A binder for a surface made mostly of loops faces a chemical problem: it must cover exposed aromatic and aliphatic side chains while accommodating the charges and backbone groups between them. The target here is a SPRY-associated domain-containing protein from Salmoninae, possibly a single domain of it, and the binder is a helical miniprotein of 67 residues. All structures and changes in binding described here are computed, not measured.

Target sequence: GFRSAAALCWTGESHCKLETLRLSGCLVTEEGCASLVSALRSNPSHLRELDLSYNHPGVSGVRLLSAGLEDPHCRLEKLKLSGCGVTEEGYASLVSALRSNPSHLRELDLSNNDLKDSGVKLLSAGLGNPHCKLETLRLSGCLVTEEGCASLVSALSSNPSHLRELDLSYNHPGDSGVRLLSAGLEDPHCRLEKLKYVEGLRQCSYQTCLTYQAS

Starting binder: NYLEDYSKEMKALDDIHMMMLQEAKANEGDEGAMTEEEVNEFMDEMREEMFIKFQKKEEEEKKKKQQ

This is the structural model for those sequences.
Amino acid sequence: GFRSAAALCWTGESHCKLETLRLSGCLVTEEGCASLVSALRSNPSHLRELDLSYNHPGVSGVRLLSAGLEDPHCRLEKLKLSGCGVTEEGYASLVSALRSNPSHLRELDLSNNDLKDSGVKLLSAGLGNPHCKLETLRLSGCLVTEEGCASLVSALSSNPSHLRELDLSYNHPGDSGVRLLSAGLEDPHCRLEKLKYVEGLRQCSYQTCLTYQAS
Amino acid sequence: NYLEDYSKEMKALDDIHMMMLQEAKANEGDEGAMTEEEVNEFMDEMREEMFIKFQKKEEEEKKKKQQ
């Protein structure tokens, strides 16, 4: 059955073996993030997936989480921060974590944050870093336009990009943004296997997914 | 200008999403209470409707500028 957030927090000490912590909509603030960072820094650290969607970590909370991701003991592979009011300062902190050595993070969900093209530019620089091993990036509903798409194409073409799945649904790429992304998929360094840029269009009743297979 | 209105509406939906998740947790087990999954699905539908609404508004604005 579903465990309460309070029960999961109680078992989050160094003896906790939980690999997945789902705290969506649990009123987690900066103080809560500090407690979660302790779990990420545990020796041994068992946590692999953390969902903090629809909470209020604040700039300080995101900074703390990012520092935790940089800790050598941290083994976190999946982080969800959908609808968390992440700011430009928060994105900069997360980019620092993406560049860490070693980086274990494979999936990052920043959906429903005001990322905009400036935030995408920051993330794109992080994706291009040799230590970044991110495979899945979800940026649904992030106010990304064609300029942000240009930045992402550059990152997708970077040697050693590991990104295989990119979700840009519910954004504003425009015809030019779509063309840029499509051209980027032709780059032999691009390993993208799934690109989502058309929303789940209930009125249009379909979703377009581009798949590239190097074989 | 319509992008500012769209962003404002989407932020309001984020707040509603958070409140509905809190309500679902507070009423867990109550008859008729929504689960977290049901809240997420409902809010995805609301976001899709809002996106389509402003997408149509953008298309109408483009047509007016051309003529």

Trial 1 makes Y6F in the binder's first helix, where Tyr6 rests against the target's Leu143. The variant's affinity is estimated to be higher than that of the starting design, and it becomes the best design so far. The pose shifts: Phe6 meets both Leu143 and His172, and the binder's Phe51 reaches the target's Val198. Removing the hydroxyl probably lets the ring settle better against this partly nonpolar patch.

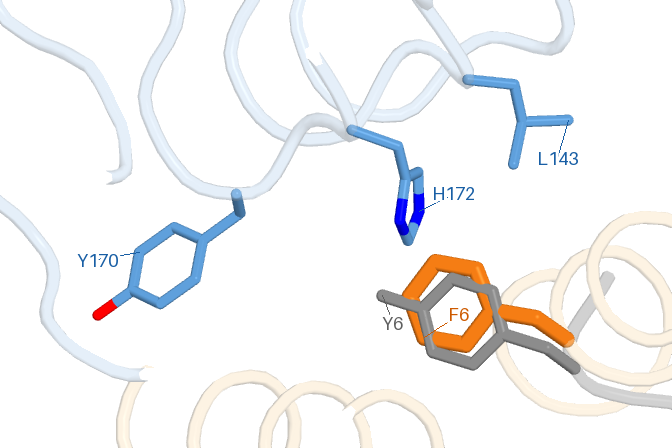
Y6F beside target Leu143, Tyr170 and His172, with the old side chain gray, the new one orange and target residues blue. Each close-up shows one of several predicted models, with close polar atoms joined by dashes; the text goes by what most predictions agree on, which may be fewer bonds.

Trial 2 makes Q55E in the second helix, where Gln55 hydrogen-bonds to the target's His172 and touches Leu201. The substitution is expected to weaken the complex and is dropped. Glu55 finds no stable partner, and the binder's Phe51 loses Val198. In this sequence, the charged group may be better off in water.

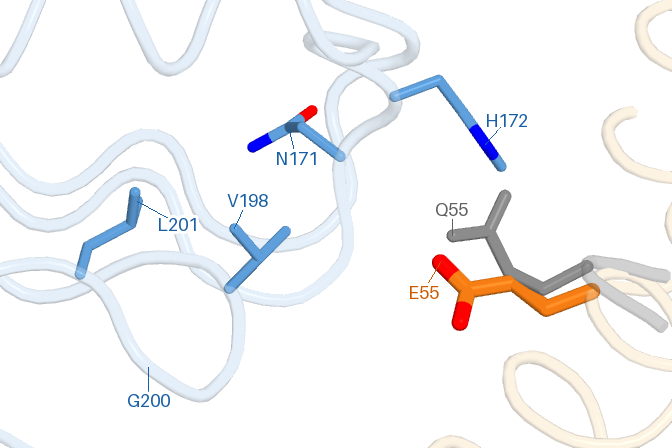
Q55E near target His172, Val198 and Leu201.

Trial 3 combines Q22L+F51L. Gln22, in the first helix, touches the target's Leu27; Phe51, in the second, lies against Tyr170, Asn171, His172 and Val198. Together, the substitutions appear to disfavor predicted binding strongly, and no reliable pose emerges. Losing the broad aromatic ring is a plausible cause, but the two effects cannot be separated.

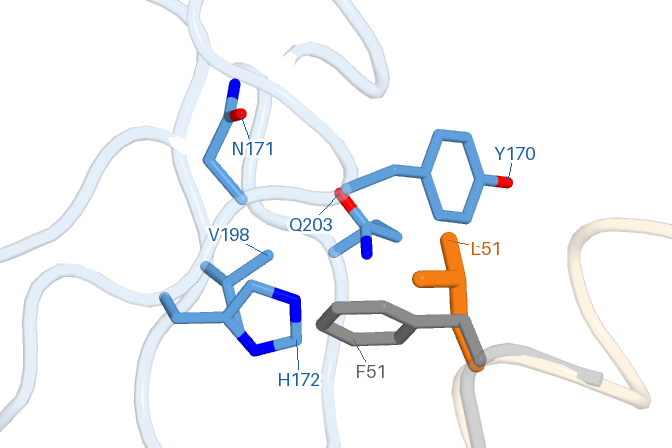
F51L overlaid on the earlier pose, near target Tyr170, Asn171 and His172.

Trial 4 combines M18F+K25L in the first helix. Met18 lies along the target's Tyr54, Asn55 and His56, while Lys25 hydrogen-bonds to the Ser24 backbone and touches Cys26. Affinity is estimated to be far below that of the best design so far, and the binder's placement becomes uncertain. A rigid ring may not fit where methionine does, and leucine cannot donate a side-chain hydrogen bond; either could be responsible.

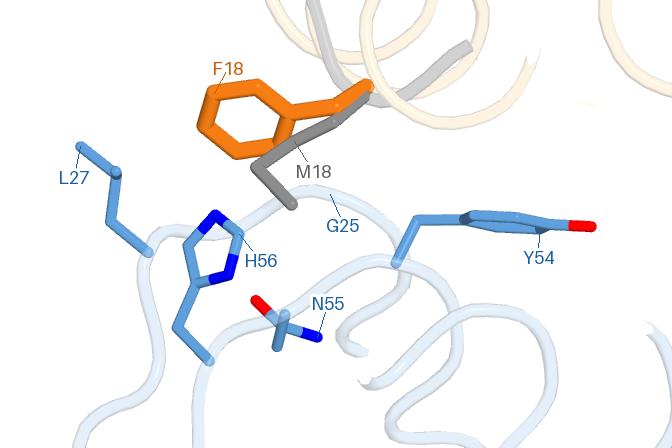
M18F near target Tyr54, Asn55 and His56.

Trial 5 makes S7L. In the first helix, Ser7 hydrogen-bonds to the target's Asp114 and touches Leu143. The substitution is expected to weaken the complex greatly, leaving no dependable pose. Leucine probably crowds the carboxylate while depriving it of a hydroxyl partner.

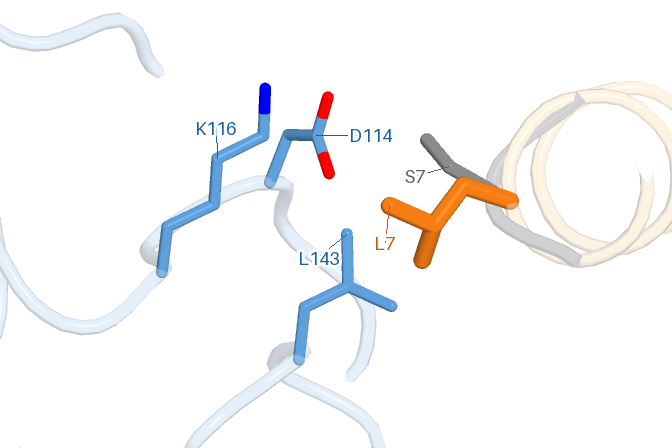
S7L overlaid on the earlier pose, near target Asp114 and Leu143.

Trial 6 combines F51L+E59D in the second helix. Phe51 covers the target's Tyr170 to His172 and Val198, whereas Glu59 has no lasting contact. The pair appears highly unfavorable to predicted binding, with no well-defined complex. Two poor variants now share F51L, which casts suspicion on it without isolating it.

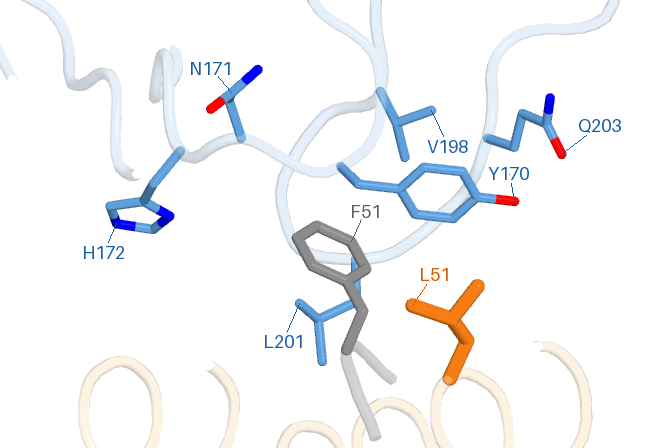
F51L near target Tyr170, His172 and Val198.

Trial 7 combines L21A+F51G. Leu21, in the first helix, rests on the target's Ser24, Gly25 and Tyr54, and Phe51 on the patch around Tyr170. The variant's affinity is estimated to be much lower, and it cannot be placed reliably. Both substitutions remove nonpolar surface, and glycine may also destabilize the second helix.

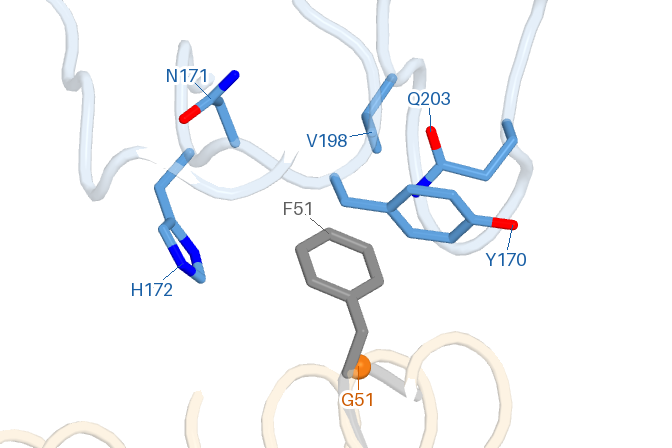
F51G overlaid on the earlier pose, near target Tyr170, Asn171 and His172.

Trial 8 makes L3V near the start of the first helix, where Leu3 touches the target's His172. This is expected to weaken the complex severely, and no convincing pose remains. Valine is shorter and, being branched at its beta carbon, less suited to a helix, so both reach and local structure may suffer.

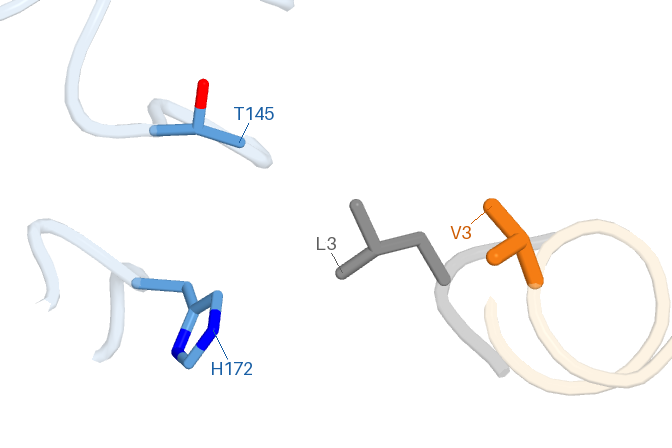
L3V near target Thr145 and His172.

Trial 9 makes M18D, replacing the methionine that lies against the target's Tyr54, Asn55 and His56. Taken on its own, it appears to disfavor predicted binding strongly, and the binding geometry is unresolved. A short carboxylate probably covers little of these rings and is costly to withdraw from water.

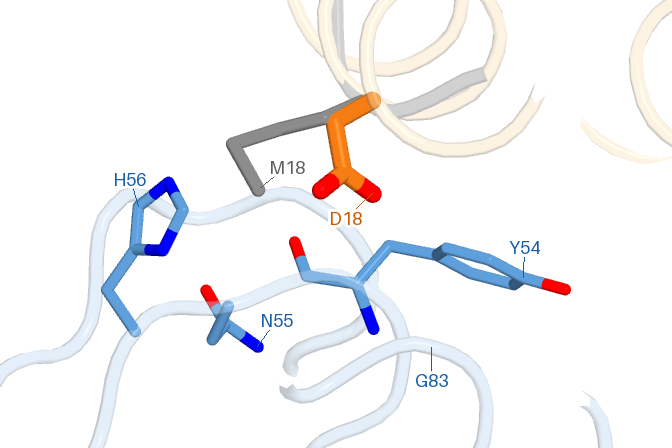
M18D overlaid on the earlier pose, near target Tyr54, Asn55 and His56.

Trial 10 combines K25H+Q55E. Lys25 contacts the target's Ser24 backbone and Cys26, and Gln55 contacts His172 and Leu201. Affinity is estimated to be higher than that of the best design so far, so both substitutions join Y6F. His25 keeps the backbone hydrogen bond but loses Cys26, and Glu55 now preserves both of the glutamine's contacts. The binder's Glu36 also approaches the target's Asp51, a potentially repulsive pairing.

These contacts do not explain the gain. Because Q55E alone was unfavorable, His25 may be helping, perhaps as a less flexible hydrogen-bond partner, but K25H is not tested separately.

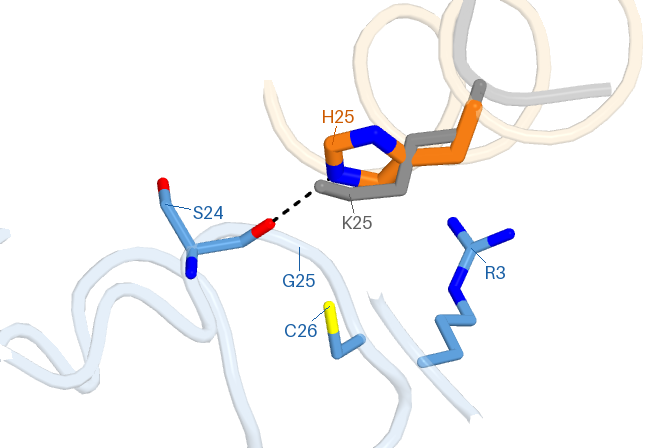
K25H near target Ser24, Gly25 and Cys26.

Trial 11 makes R47I in the second helix. Arg47 hydrogen-bonds to the target's Tyr54 and lies against both that ring and Asn112. The substitution is expected to weaken the complex greatly, and no trustworthy pose is found. Isoleucine probably lacks both the reach and the polar tip that these neighbors suit.

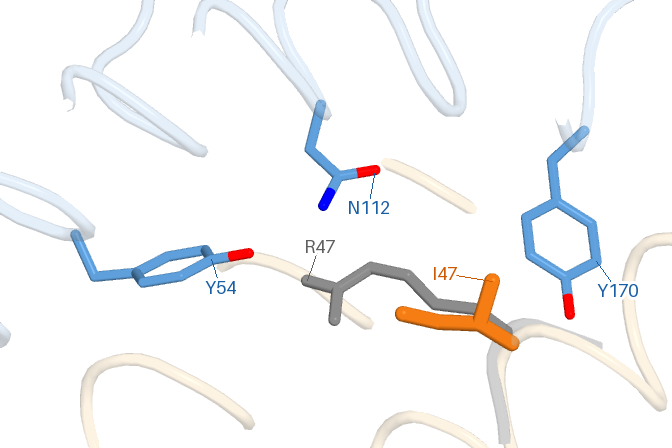
R47I overlaid on the earlier pose, near target Tyr54 and Asn112.

Trial 12 makes F54Y at the binder's Phe54, a second-helix residue with no persistent target contact. Taken on its own, it appears to reduce predicted binding sharply. The new tyrosine also finds no steady partner, while the binder's Phe6 loses the target's His172. The hydroxyl may disturb packing within the binder, though the contacts leave so large an effect unexplained.

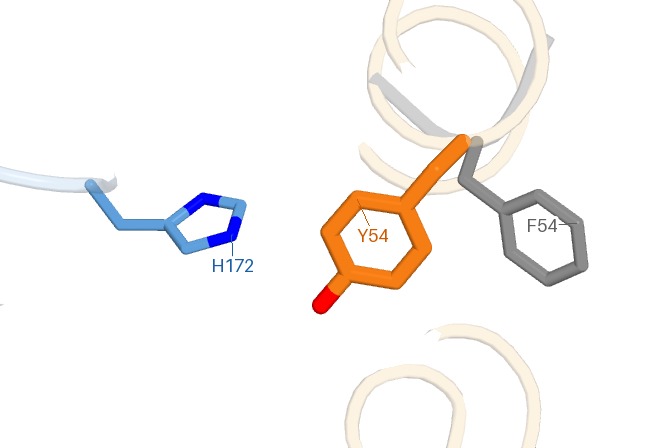
F54Y near target His172, with the earlier binder overlaid on the new pose.

Trial 13 makes M18L, where Met18 still contacts the target's Tyr54, Asn55 and His56. Affinity is estimated to be lower than that of the best design so far. Leu18 keeps His56 but trades Tyr54 and Asn55 for Gly25 and Leu27. The penalty is milder than with aspartate, suggesting that nonpolar character helps and that methionine's flexible, unbranched shape matters too.

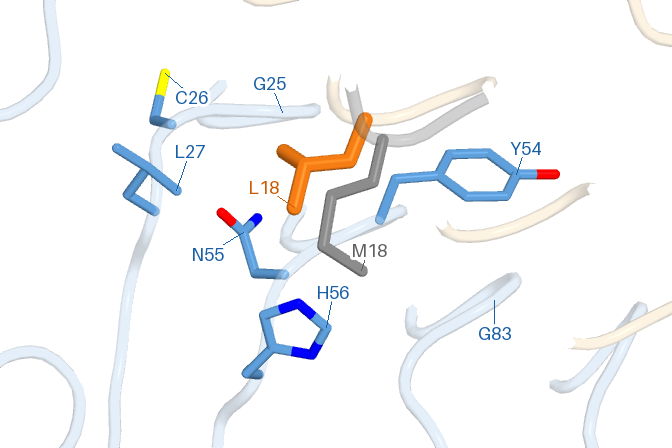
M18L among target Gly25, Leu27, Tyr54 and His56.

Trial 14 combines E48D+F51M in the second helix. Glu48 touches the target's Tyr170, and Phe51 spans Tyr170, Asn171, His172 and Val198. The pair is expected to weaken the complex greatly. Asp48 adds a hydrogen bond to Tyr170, but Met51 retains only Tyr170 and His172, and the binder's Lys11 loses its salt bridge to the target's Asp114. The new bond evidently cannot offset these losses, although neither substitution can be blamed alone.

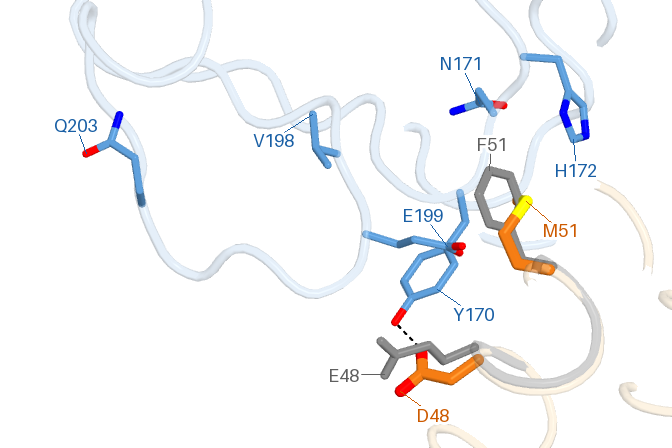
E48D+F51M near target Tyr170, Asn171, His172 and Val198.

Trial 15 makes H17S in the first helix, where His17 both hydrogen-bonds to the target's Tyr54 and rests against it. Taken on its own, it appears strongly to disfavor predicted binding, and the pose is no longer clear. Serine can form hydrogen bonds, but is probably too short to replace either of the imidazole's roles.

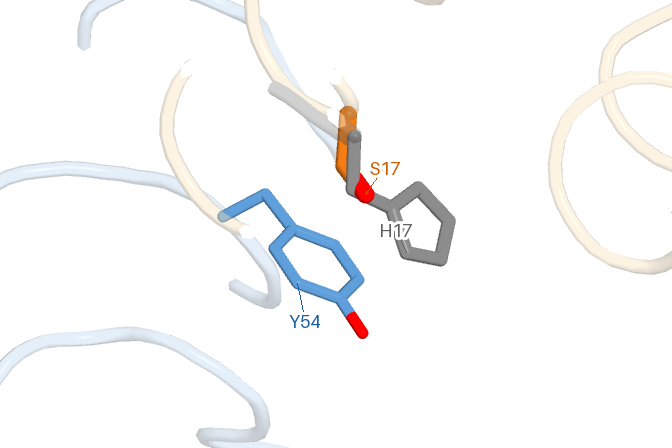
H17S overlaid on the earlier pose, beside target Tyr54.

Trial 16 makes D14N in the first helix, where Asp14 only grazes the target's Tyr54, Gly83 and Asn112. Affinity is estimated to be higher than that of the best design so far, and the substitution is kept. Asn14 settles against Gly83 and hydrogen-bonds to the Asn112 backbone, while the binder's Met10 gains contact with Asn112, Asn113 and Asp114. A neutral amide is easier to bury than a carboxylate and can donate a hydrogen bond, which probably lets the helix sit closer.

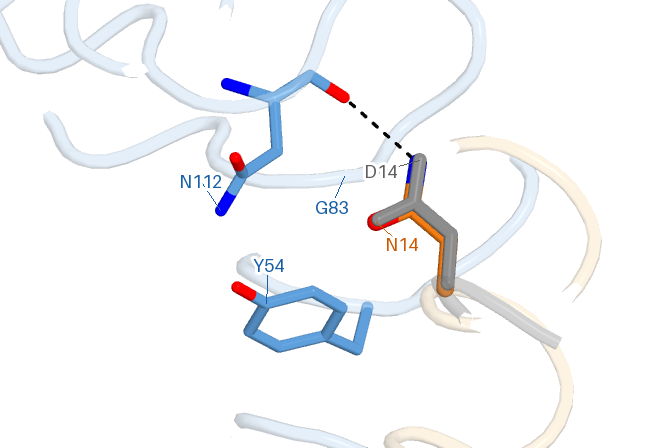
D14N near target Tyr54, Gly83 and Asn112.

The best design overall carries Y6F+D14N+K25H+Q55E. It is predicted to bind far better than the starting design, with a confidently modelled interface.

Final binder: NYLEDFSKEMKALNDIHMMMLQEAHANEGDEGAMTEEEVNEFMDEMREEMFIKFEKKEEEEKKKKQQ

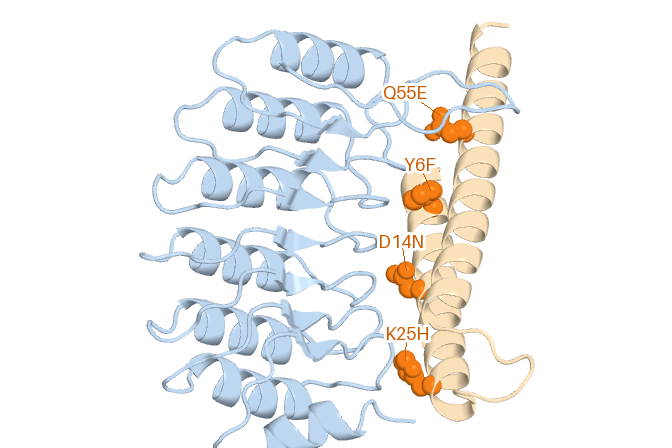
The final complex, with the target pale blue, the binder pale orange and the substituted side chains shown as orange spheres.

The predictions favor a binder that surrounds two patches of the target. Around the target's Tyr54, they favor histidine at binder position 17, flexible methionine at 18 and long, polar arginine at 47, with Leu21 adding nonpolar cover. Around the target's Leu143, Tyr170 and His172, they favor leucine at binder position 3 and phenylalanine at 6. Phenylalanine probably belongs at 51 too: every variant replacing it fares much worse, though each carries a second substitution.

The polar loops appear to want well-matched partners: a small hydroxyl at binder position 7 and lysine at 11 for the target's Asp114, a neutral amide at 14 for the Asn112 backbone, and a hydrogen-bonding group at 25 for the Ser24 backbone. Glu55 is favored only alongside His25 and makes no steady contact in the final model. The predictions argue against acidic residues at 14 or 18, aliphatic replacements at 7 or 47, shorter side chains at 3 or 17, and an added hydroxyl on the binder's rings at 6 or 54.